Reshaping an antibody against ClpS

The target is the ATP-dependent Clp protease adaptor protein ClpS from Saprospira, possibly just one domain of it: MWKEPAIFSQRKEYHEEEEVLLMDPLKDEIKLLVYNDDHNTFDWVIESFMEVCGHTSIQAEQLSYMIHFNGKAVVKTGTKAKLKPMKEALLDRGLSAVLED

The starting binder is an antibody Fv, made of heavy and light variable domains: VH: EVQLQESGPSLVKPSQTLSLTCSVTGDSISSGALSWIRKFPGNKLEYMGYIHFRGNTYYHPSLKSRISITRDTSKNQHYLQLSSVTTEDTATYYCANLHKGYWGEGTLVTVSA VL: DIVLTQSPATLSVTPGDSVSLSCRASQSVDYFLHWYQQKSHESPRLLIKYAKKLESGIPSRFSGSGSGTDFTLSINSVETEDFGMYFCQQNFSRPYTFGGGTKLEIK

Co-folded model of the target and the binder:
């Protein structure tokens, strides 16, 4: 039941979670981004974030909606060593993942 | 439901190009990358590469000069080409959707003069 | 390349025994380590993903543990259908690699 009314993105609750995800206590932190596509289902994207990146179902669902509505989202931050295997696993699953400094 | 089946010649001569087809049946091609893996005599497995549904590819560096992975989405088929084969390319070749756990039955290709 | 070393190469057991199979990585693969079973004349079958996540449809007698460089596949009370080859596989760093395998055979 993927409804699109004003439940998501740009809400206070959404922004607070986004702020927590953007904390950067270390140098050389980079971003794992995922871009929207018209191929993958919401359920597959959610499962992929939970399995590959360790997100909760709530986090994974929110990220999936951000990507759907905004075209992309930062899915995780961290060192290149931590994020590169996640990027490659998401690519293996058919998602459009990139690393960005 | 989803089935993958490799097909192609079982015998290839050295210096020729090995060409295999992976046919996907069942539901429409699931999202994700289709990978090719081979198993050498002696049970050594090698990940050869993949093609993403948008057409991007990854190839194992040792094969990069000889390998091509392509697809025809209208036929639900994927293709492996490996040029300039030697007897060291004798193996059972699999296509697989690794993240969903679907593997083809595998096809033995012998490279022999 | 990351080398995955599996031990023992062969493990002979009686049905009902409990066993552990080892996979050691030459460098850390974090939790990006997966376990496959391959029986004679069959395709590989995914058992465990991401070190410890049991794949859907796999019996609960299978479990995985470990992280970093040392990983274990455990089978509690081996059944006759469990005999065959077991491989570990890493997708932490390209090129992705497989271990050499452990053969589980009847004593």
């Amino acid at each position: 039941m993927w409804k699109e009314p004003a439940i998501f993105s740009q809400r206070k609750e959404y922004h607070e979670e986004e702020e927590v995800l953007l904390m950067d206590p270390l140098k050389d932190e980079i971003k794992l981004l995922v871009y929207n596509d018209d191929h993958n289902t919401f359920d597959w994207v959610i499962e992929s974030f939970m399995e590959v990146c360790g997100h909760t179902s709530i986090q994974a669902e929110q990220l999936s909606y951000m990507i759907h509505f905004n075209g992309k989202a930062v899915v995780k931050t961290g060192t290149k060593a931590k994020l590169k295997p996640m990027k490659e696993a998401l690519l293996d699953r058919g998602l459009s993942a990139v690393l960005e400094d | 439901e989803v089935q993958l089946q490799e097909s192609g010649p079982s015998l290839v001569k050295p210096s020729q190009t090995l060409s295999l087809t992976c046919s996907v049946t069942g539901d429409s091609i699931s999202s994700g990358a289709l990978s090719w893996i081979r198993k050498f005599p002696g049970n050594k497995l090698e990940y050869m590469g993949y093609i993403h549904f948008r057409g991007n590819t990854y190839y194992h560096p040792s094969l990069k000069s000889r390998i091509s992975i392509t697809r025809d989405t209208s036929k639900n088929q994927h293709y492996l080409q490996l040029s300039s084969v030697t007897t060291e390319d004798t193996a059972t070749y699999y296509c697989a959707n690794l993240h969903k756990g679907y593997w083809g039955e595998g096809t033995l290709v012998t490279v022999s003069a | 390349d990351i080398v995955l070393t599996q031990s023992p190469a062969t493990l002979s057991v009686t049905p009902g025994d409990s066993v552990s199979l080892s996979c050691r990585a030459s460098q850390s693969v974090d939790y990006f380590l997966h376990w496959y079973q391959q029986k004679s004349h069959e395709s590989p079958r995914l058992l465990i993903k991401y070190a410890k996540k049991l794949e859907s449809g796999i019996p609960s007698r299978f479990s995985g543990s470990g992280s970093g460089t040392d990983f274990t596949l455990s089978i509690n009370s081996v059944e006759t259908e469990d005999f065959g080859m077991y491989f570990c596989q890493q997708n932490f760093s390209r090129p992705y690699t497989f271990g050499g395998g452990t053969k589980l055979e009847i004593k």

Binder residues below carry HC or LC for their chain, and residues without a prefix belong to the target. Numbering runs sequentially along each chain and follows no antibody scheme. Nothing here was made or tested in a lab; every structure and binding effect is a prediction.

The site is largely helical. One stretch presents W44, E47, E51 and V52, and another runs from A81 to R93, including P85, M86, E88 and D92. Loops contribute H39, N40, G94 and S96. At the start, the heavy chain lies against H39, W44, R93 and G94, the light chain covers E51, V52, P85, M86 and E88, and both reach D92. Each design is built from the parent, meaning the best sequence up to that point, and compared with it.

If the HC H99->E + LC F92->M + LC Y96->E variant were made, would it lose grip on the target?

Result: Yes, its predicted grip loosens greatly, and the parent stays. In the parent, HC H99 rests against W44 and R93 and hydrogen bonds to the D92 backbone, LC F92 lies on P85, and LC Y96 hydrogen bonds to D92. The variant cannot be placed reliably, so its contacts are unknown. Bringing glutamates toward the acidic D92 plausibly causes repulsion, but the replacements cannot be judged separately.

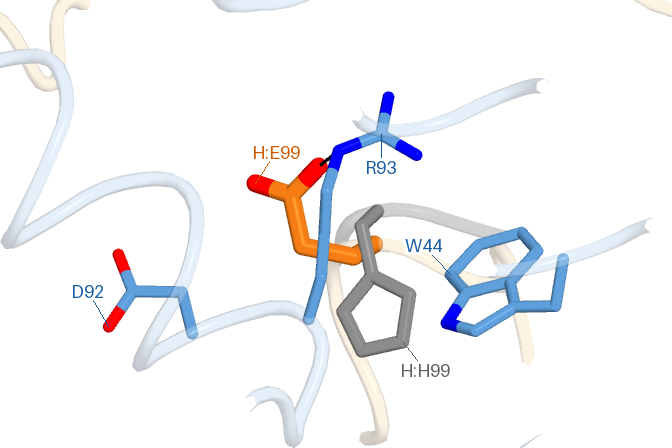
HC H99->E beside W44, D92 and R93, with the old side chain in gray, the new one in orange and target residues in blue. In every panel, a dashed line is a polar contact in that particular model; the text counts only contacts that most of the models share.

If we swap in HC S30->Y, does the binder hold onto the target any differently?

Result: Not really; the predicted hold is about the same, so we keep the parent. Serine at this CDR-H1 position only grazes H39, and the much larger tyrosine does no more. Elsewhere, LC K49 gains a salt bridge to E47 while HC H99 loses its bond to the D92 backbone. The position seems too peripheral for extra bulk to matter.

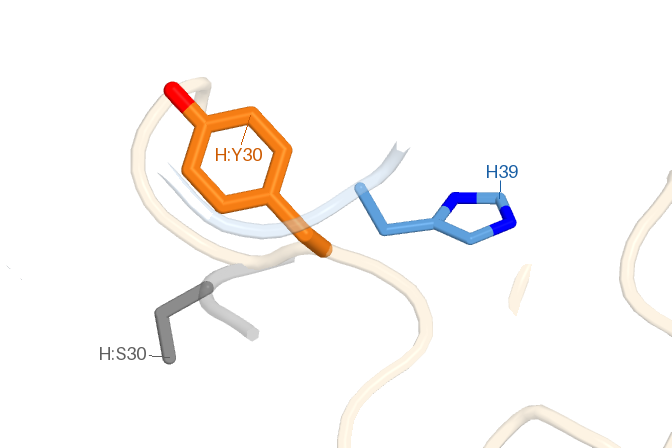
HC S30->Y near H39.

With HC F53->L + LC K49->P + LC Y50->F, does the binder become less sticky toward the target?

Result: Yes, it is predicted to be much less sticky, and the design is dropped. In the parent, HC F53 leans on H39 and G94, the framework residue LC K49 forms a salt bridge with E51, and LC Y50 skims E51, V52, A89 and R93. No dependable model of the new complex emerges. Proline is a reasonable suspect, since it removes the positive charge and constrains the backbone just before CDR-L2, but it is not tested alone.

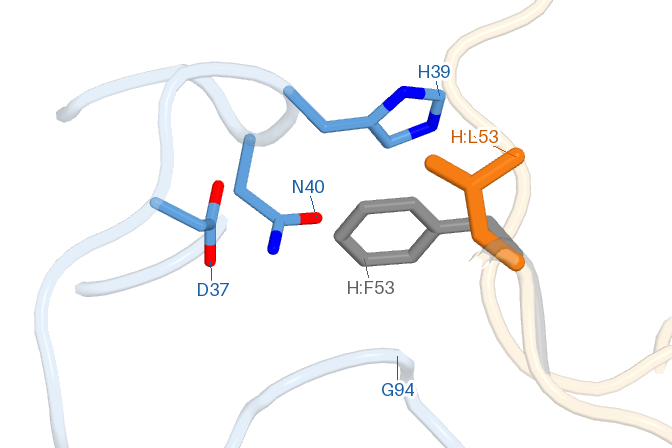
HC F53->L laid onto the parent's pose, with D37, H39, N40 and G94.

Does HC G32->Y favour binding or disfavour it?

Result: It favours predicted binding, and this design becomes the parent. The glycine in CDR-H1 brushes D92, R93 and G94, whereas the tyrosine brushes only R93. Its neighbour HC A33 also loses a backbone hydrogen bond to D92. These contacts do not explain the gain.

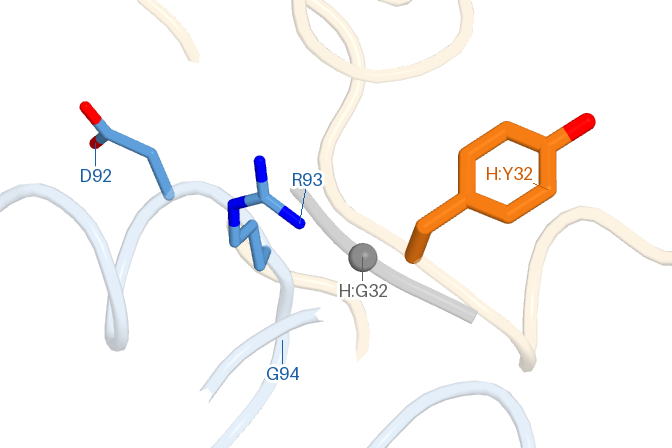
HC G32->Y with D92, R93 and G94.

If HC F53->L were made on its own, would the binder lose grip?

Result: No, its modelled grip stays about the same, and the parent is unchanged. Leucine sits against H39 and G94 just as phenylalanine does, so this CDR-H2 position does not appear to need an aromatic ring. That points toward the light chain replacements in the earlier combination, although the parent was different then.

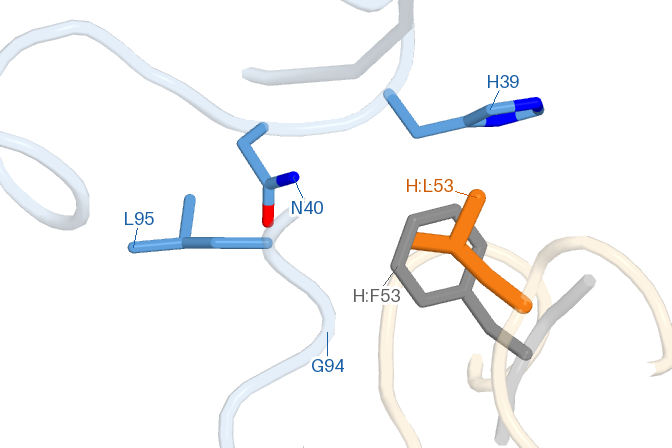
HC F53->L among H39, N40, G94 and L95.

If we swap in LC K53->Q, does the hold change?

Result: Yes, the binder is predicted to hold on better, and the glutamine is carried forward. In this parent, the CDR-L2 lysine hydrogen bonds to the backbone of M50 and E51. Glutamine keeps the E51 bond and still nestles against that residue, while HC H52 loses contact with G94. A neutral amide can serve a backbone partner without needing a charge, though the contacts do not show why it does better.

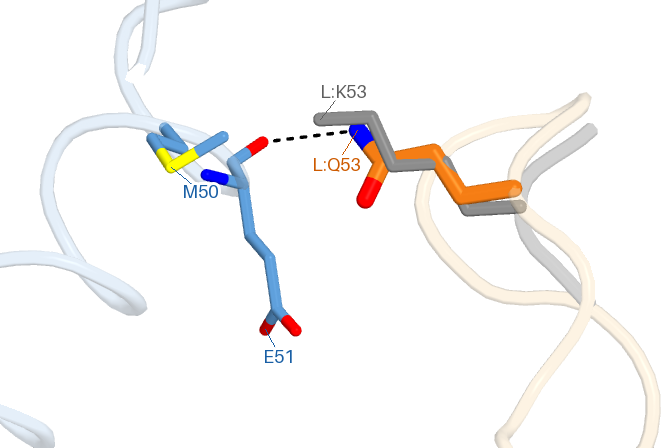
LC K53->Q beside M50 and E51.

With HC F53->L + HC K100->R + LC F92->L, does the binder become less sticky?

Result: Yes, its predicted stickiness falls sharply, so the parent stands. Beforehand, HC F53 touches G94, HC K100 in CDR-H3 lies along W44, and LC F92 in CDR-L3 covers P85. Afterward, the binder's position is too uncertain to read. Since HC F53->L was tolerated alone, suspicion falls on the other replacements. Arginine keeps the charge and leucine stays hydrophobic, but their shapes may fit W44 and P85 less well.

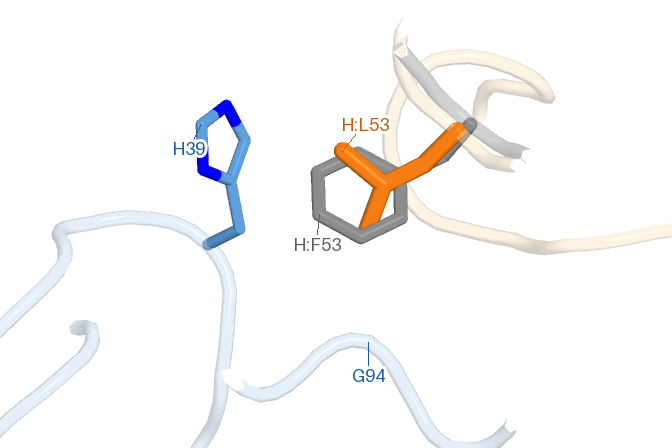
HC F53->L laid onto the parent's pose, with H39 and G94.

Does LC Q53->F favour binding or disfavour it?

Result: It disfavours binding in the prediction, and glutamine stays. Phenylalanine still rests on E51 but cannot hydrogen bond to its backbone, as both lysine and glutamine do. Farther away, HC R54 loses a hydrogen bond to S96 and LC R94 loses its salt bridge to D92, while LC Y31 gains contact with V52. The comparison suggests that LC position 53 is best filled by a hydrogen bond donor.

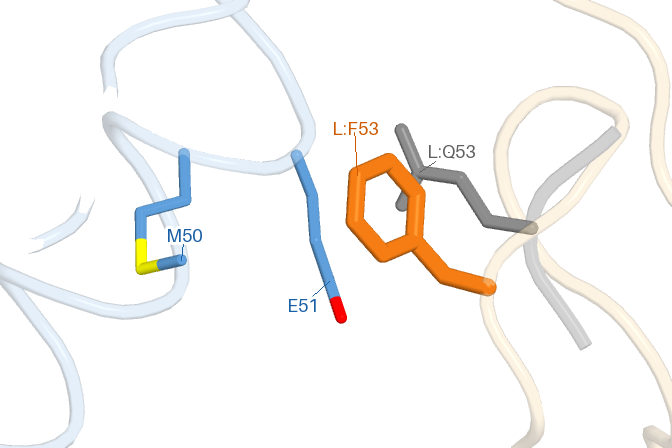
LC Q53->F beside M50 and E51.

If the HC A33->F variant were made, would it lose grip?

Result: Yes, its grip is expected to loosen, and the alanine is retained. Alanine at this CDR-H1 position hardly reaches D92, while phenylalanine presses against it. More contact need not help: a nonpolar ring may shield the carboxylate from water without offering a hydrogen bond in return.

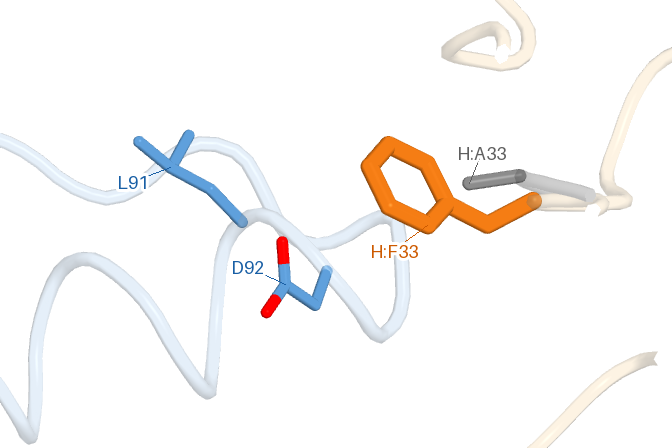
HC A33->F next to L91 and D92.

If we swap in LC Y96->F, does the binder hold on any differently?

Result: Yes, it loses much of its predicted hold, and we stay with the parent. The CDR-L3 tyrosine hydrogen bonds to D92, whereas phenylalanine makes only glancing contact. Added contact between LC R94 and E88 does not compensate. The two side chains differ by just a hydroxyl, which is good reason to think that its bond to D92 matters.

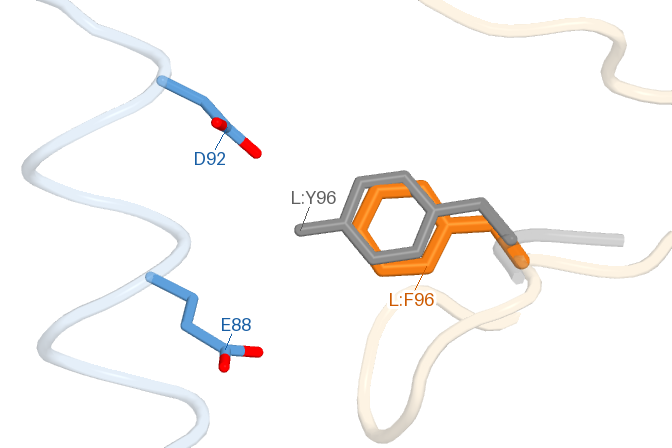
LC Y96->F with E88 and D92.

With HC I29->V + HC H52->N + HC F53->S, does the binder become less sticky?

Result: No, it is predicted to become stickier, and all three replacements enter the parent. HC position 29 makes no lasting contact either way. In CDR-H2, HC N52 preserves the histidine's hydrogen bond to the L91 backbone and now leans on G94, while HC S53 trades the ring's contact with G94 for a hydrogen bond to N40.

Around them, HC R54 settles against H39 and G94, HC Y32 meets W44, and HC H99 draws away from D92. Smaller polar side chains may let CDR-H2 fit the target's loops more closely, but the credit belongs to the set.

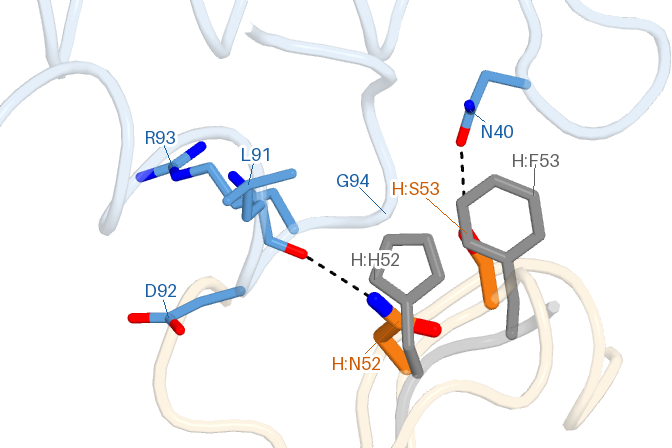
HC H52->N + HC F53->S with N40, L91, D92, R93 and G94, the old binder laid onto the new pose.

Does LC Y31->V favour binding or disfavour it?

Result: It disfavours modelled binding, so the tyrosine remains. From CDR-L1, LC Y31 reaches across to hydrogen bond with the V52 backbone. Valine is short, has no polar group and makes no consistent contact, so the cost probably reflects lost reach and the lost bond.

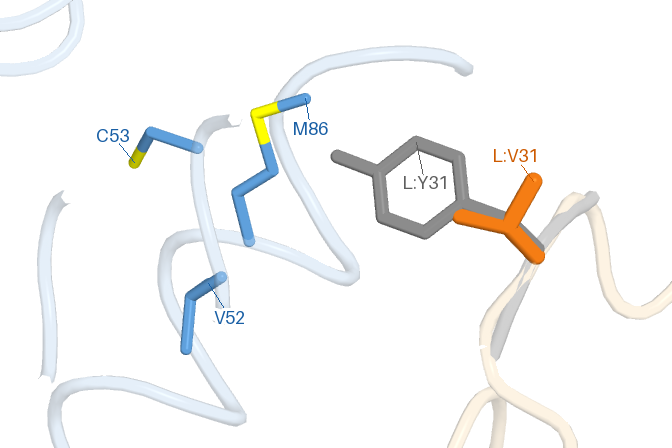
LC Y31->V near V52, C53 and M86.

If the LC F32->Y + LC N91->E variant were made, would it lose grip?

Result: Yes, its computed grip loosens a great deal, and neither replacement is kept. LC F32 in CDR-L1 covers both P85 and M86, but tyrosine holds only P85. In CDR-L3, LC N91 just skirts A89, and the glutamate puts a negative charge close to D92. Contacts from HC R54 to H39 and LC Y50 to V52 disappear, though HC H99 gains one with D92 and LC R94 with E88. Repulsion and poorer hydrophobic packing could both contribute.

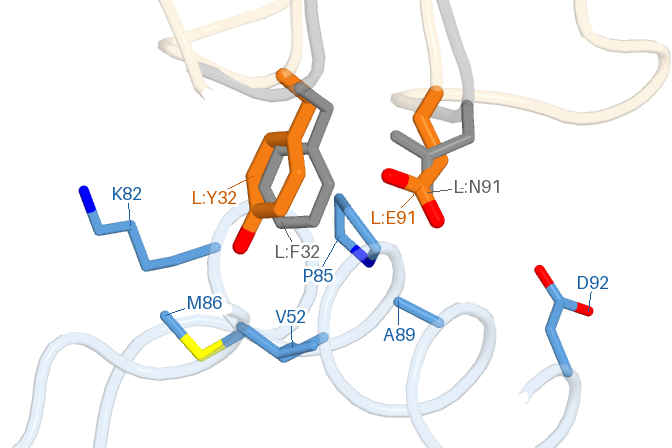
LC F32->Y + LC N91->E with V52, K82, P85, M86, A89 and D92.

If we swap in HC Y32->G + LC V29->I, does the hold change?

Result: Yes, the predicted hold improves, and this design is the new parent. HC Y32 lies against W44, whereas the restored glycine only brushes W44, D92 and R93, and HC S31 takes up contact with W44. LC position 29 has no stable contact before or after, so any effect there may come through the shape of CDR-L1.

This undoes a replacement that helped earlier. The preference at HC position 32 may have shifted with the remodelled CDR-H2, or LC I29 may supply the gain; the pair cannot tell us which.

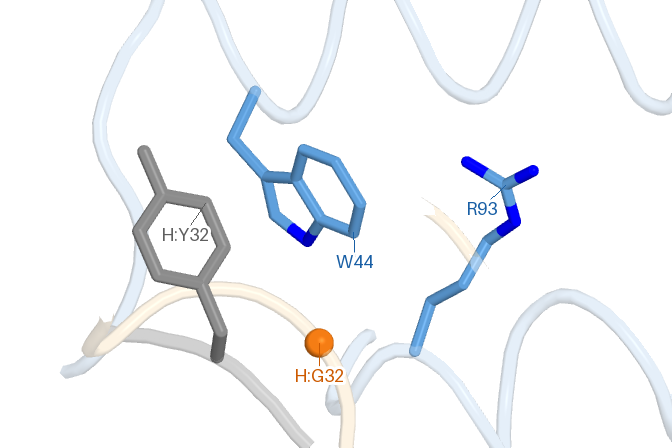
HC Y32->G beside W44 and R93.

With LC Y96->L, does the binder become less sticky?

Result: Yes, less sticky by prediction, and the parent is kept. Tyrosine both touches and hydrogen bonds to D92, while leucine scarcely meets it, and LC R94 loses its salt bridge to E88. Like phenylalanine, leucine has no donor to offer the carboxylate, which supports the case for the hydroxyl.

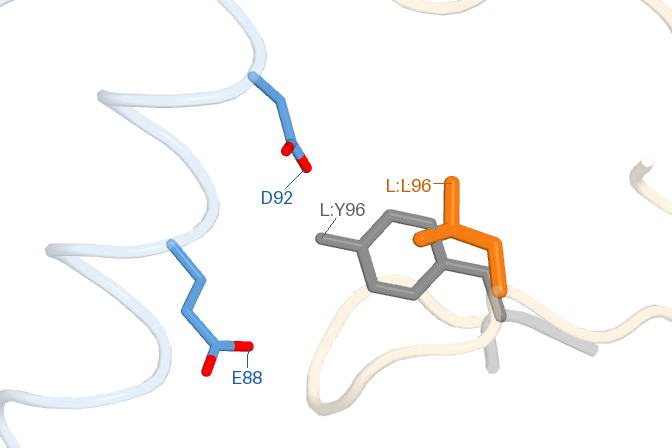
LC Y96->L with E88 and D92.

Does HC R54->Y + LC K49->N favour binding or disfavour it?

Result: It strongly disfavours predicted binding, and the design is set aside. In CDR-H2, tyrosine reproduces the arginine's contacts with H39 and G94 and its hydrogen bond to S96. LC N49, however, offers E51 only a hydrogen bond in place of a salt bridge, and the acidic LC E55 now sits close to E51. The lysine may have been balancing those acids, although both replacements remove a positive charge and neither is isolated.

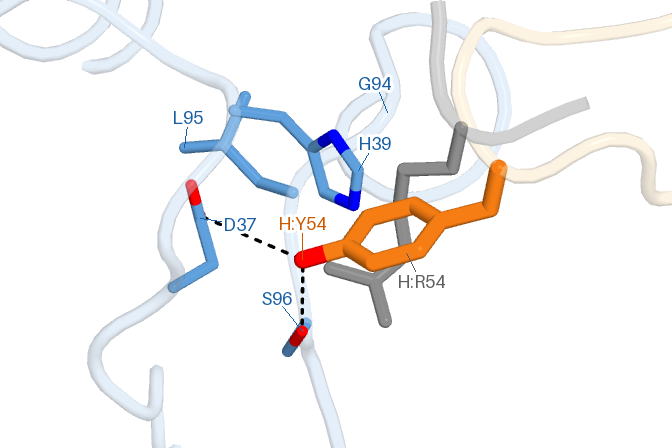
HC R54->Y with D37, H39, G94, L95 and S96.

If the LC F32->E variant were made, would it lose grip?

Result: Yes, its predicted grip is far weaker, and the parent stays. The phenylalanine covers P85 and M86, and with glutamate there no trustworthy binding arrangement is found. A carboxylate is likely a poor partner for this nonpolar patch. Together with the earlier design carrying tyrosine here, this suggests that the patch prefers a nonpolar side chain.

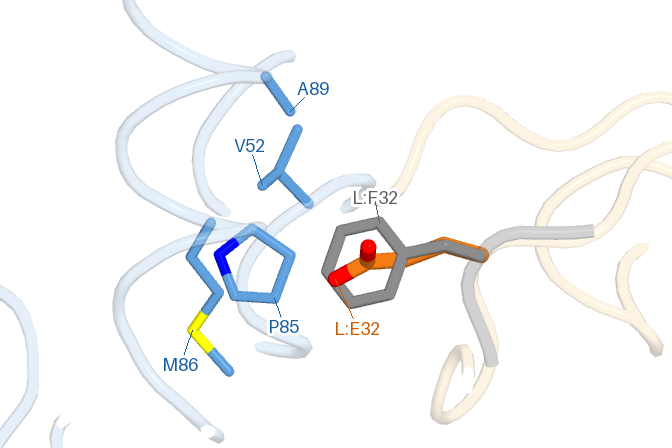
LC F32->E laid onto the parent's pose, with V52, P85, M86 and A89.

The best design overall is the parent produced by HC Y32->G + LC V29->I: VH: EVQLQESGPSLVKPSQTLSLTCSVTGDSVSSGALSWIRKFPGNKLEYMGYINSRGNTYYHPSLKSRISITRDTSKNQHYLQLSSVTTEDTATYYCANLHKGYWGEGTLVTVSA VL: DIVLTQSPATLSVTPGDSVSLSCRASQSIDYFLHWYQQKSHESPRLLIKYAKQLESGIPSRFSGSGSGTDFTLSINSVETEDFGMYFCQQNFSRPYTFGGGTKLEIK

It differs from the start by HC I29->V + HC H52->N + HC F53->S + LC V29->I + LC K53->Q. It is predicted to bind far better than the starting antibody, and its interface is modelled with confidence.

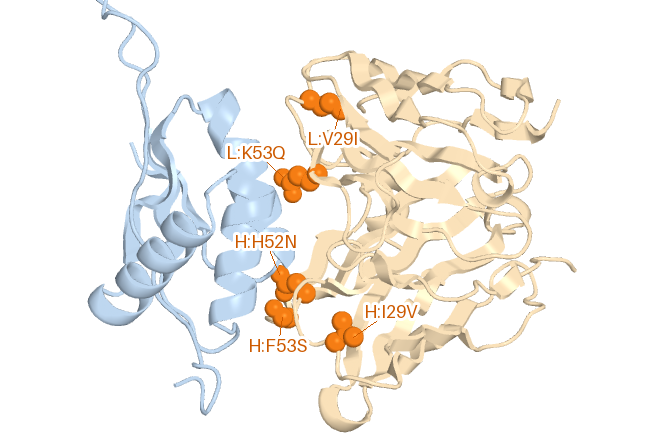
The whole final complex, with the target in pale blue, the binder in pale orange and side chains that differ from the start as orange spheres.

So what does this target want? The predictions favour polar and positive partners for its acids. D92 takes hydrogen bonds from LC Y96 and HC Y50 and shares LC R94 with E88, while LC K49 pairs with E51 and HC K100 with E47. The target's K82 is met in turn by LC D30. Of these, the hydroxyl of LC Y96 has the most direct support.

The predictions also favour hydrogen bonds to the target's backbone, from LC Y31 to V52, LC Q53 to E51 and HC N52 to L91. P85 and M86 suit nonpolar rings, with LC F32 over both and LC F92 on P85, while W44 is flanked by HC S31, HC H99 and HC K100. The loops at H39, G94 and S96 go well with small polar residues at HC positions 52 and 53, beside the long HC R54.

The models argue against a bulky ring at HC position 33, nonpolar substitutes at LC positions 31, 53 and 96, and a charge at LC position 32. With less certainty, because those replacements came in groups, they also warn against adding acids near D92 or removing the lysine beside E51.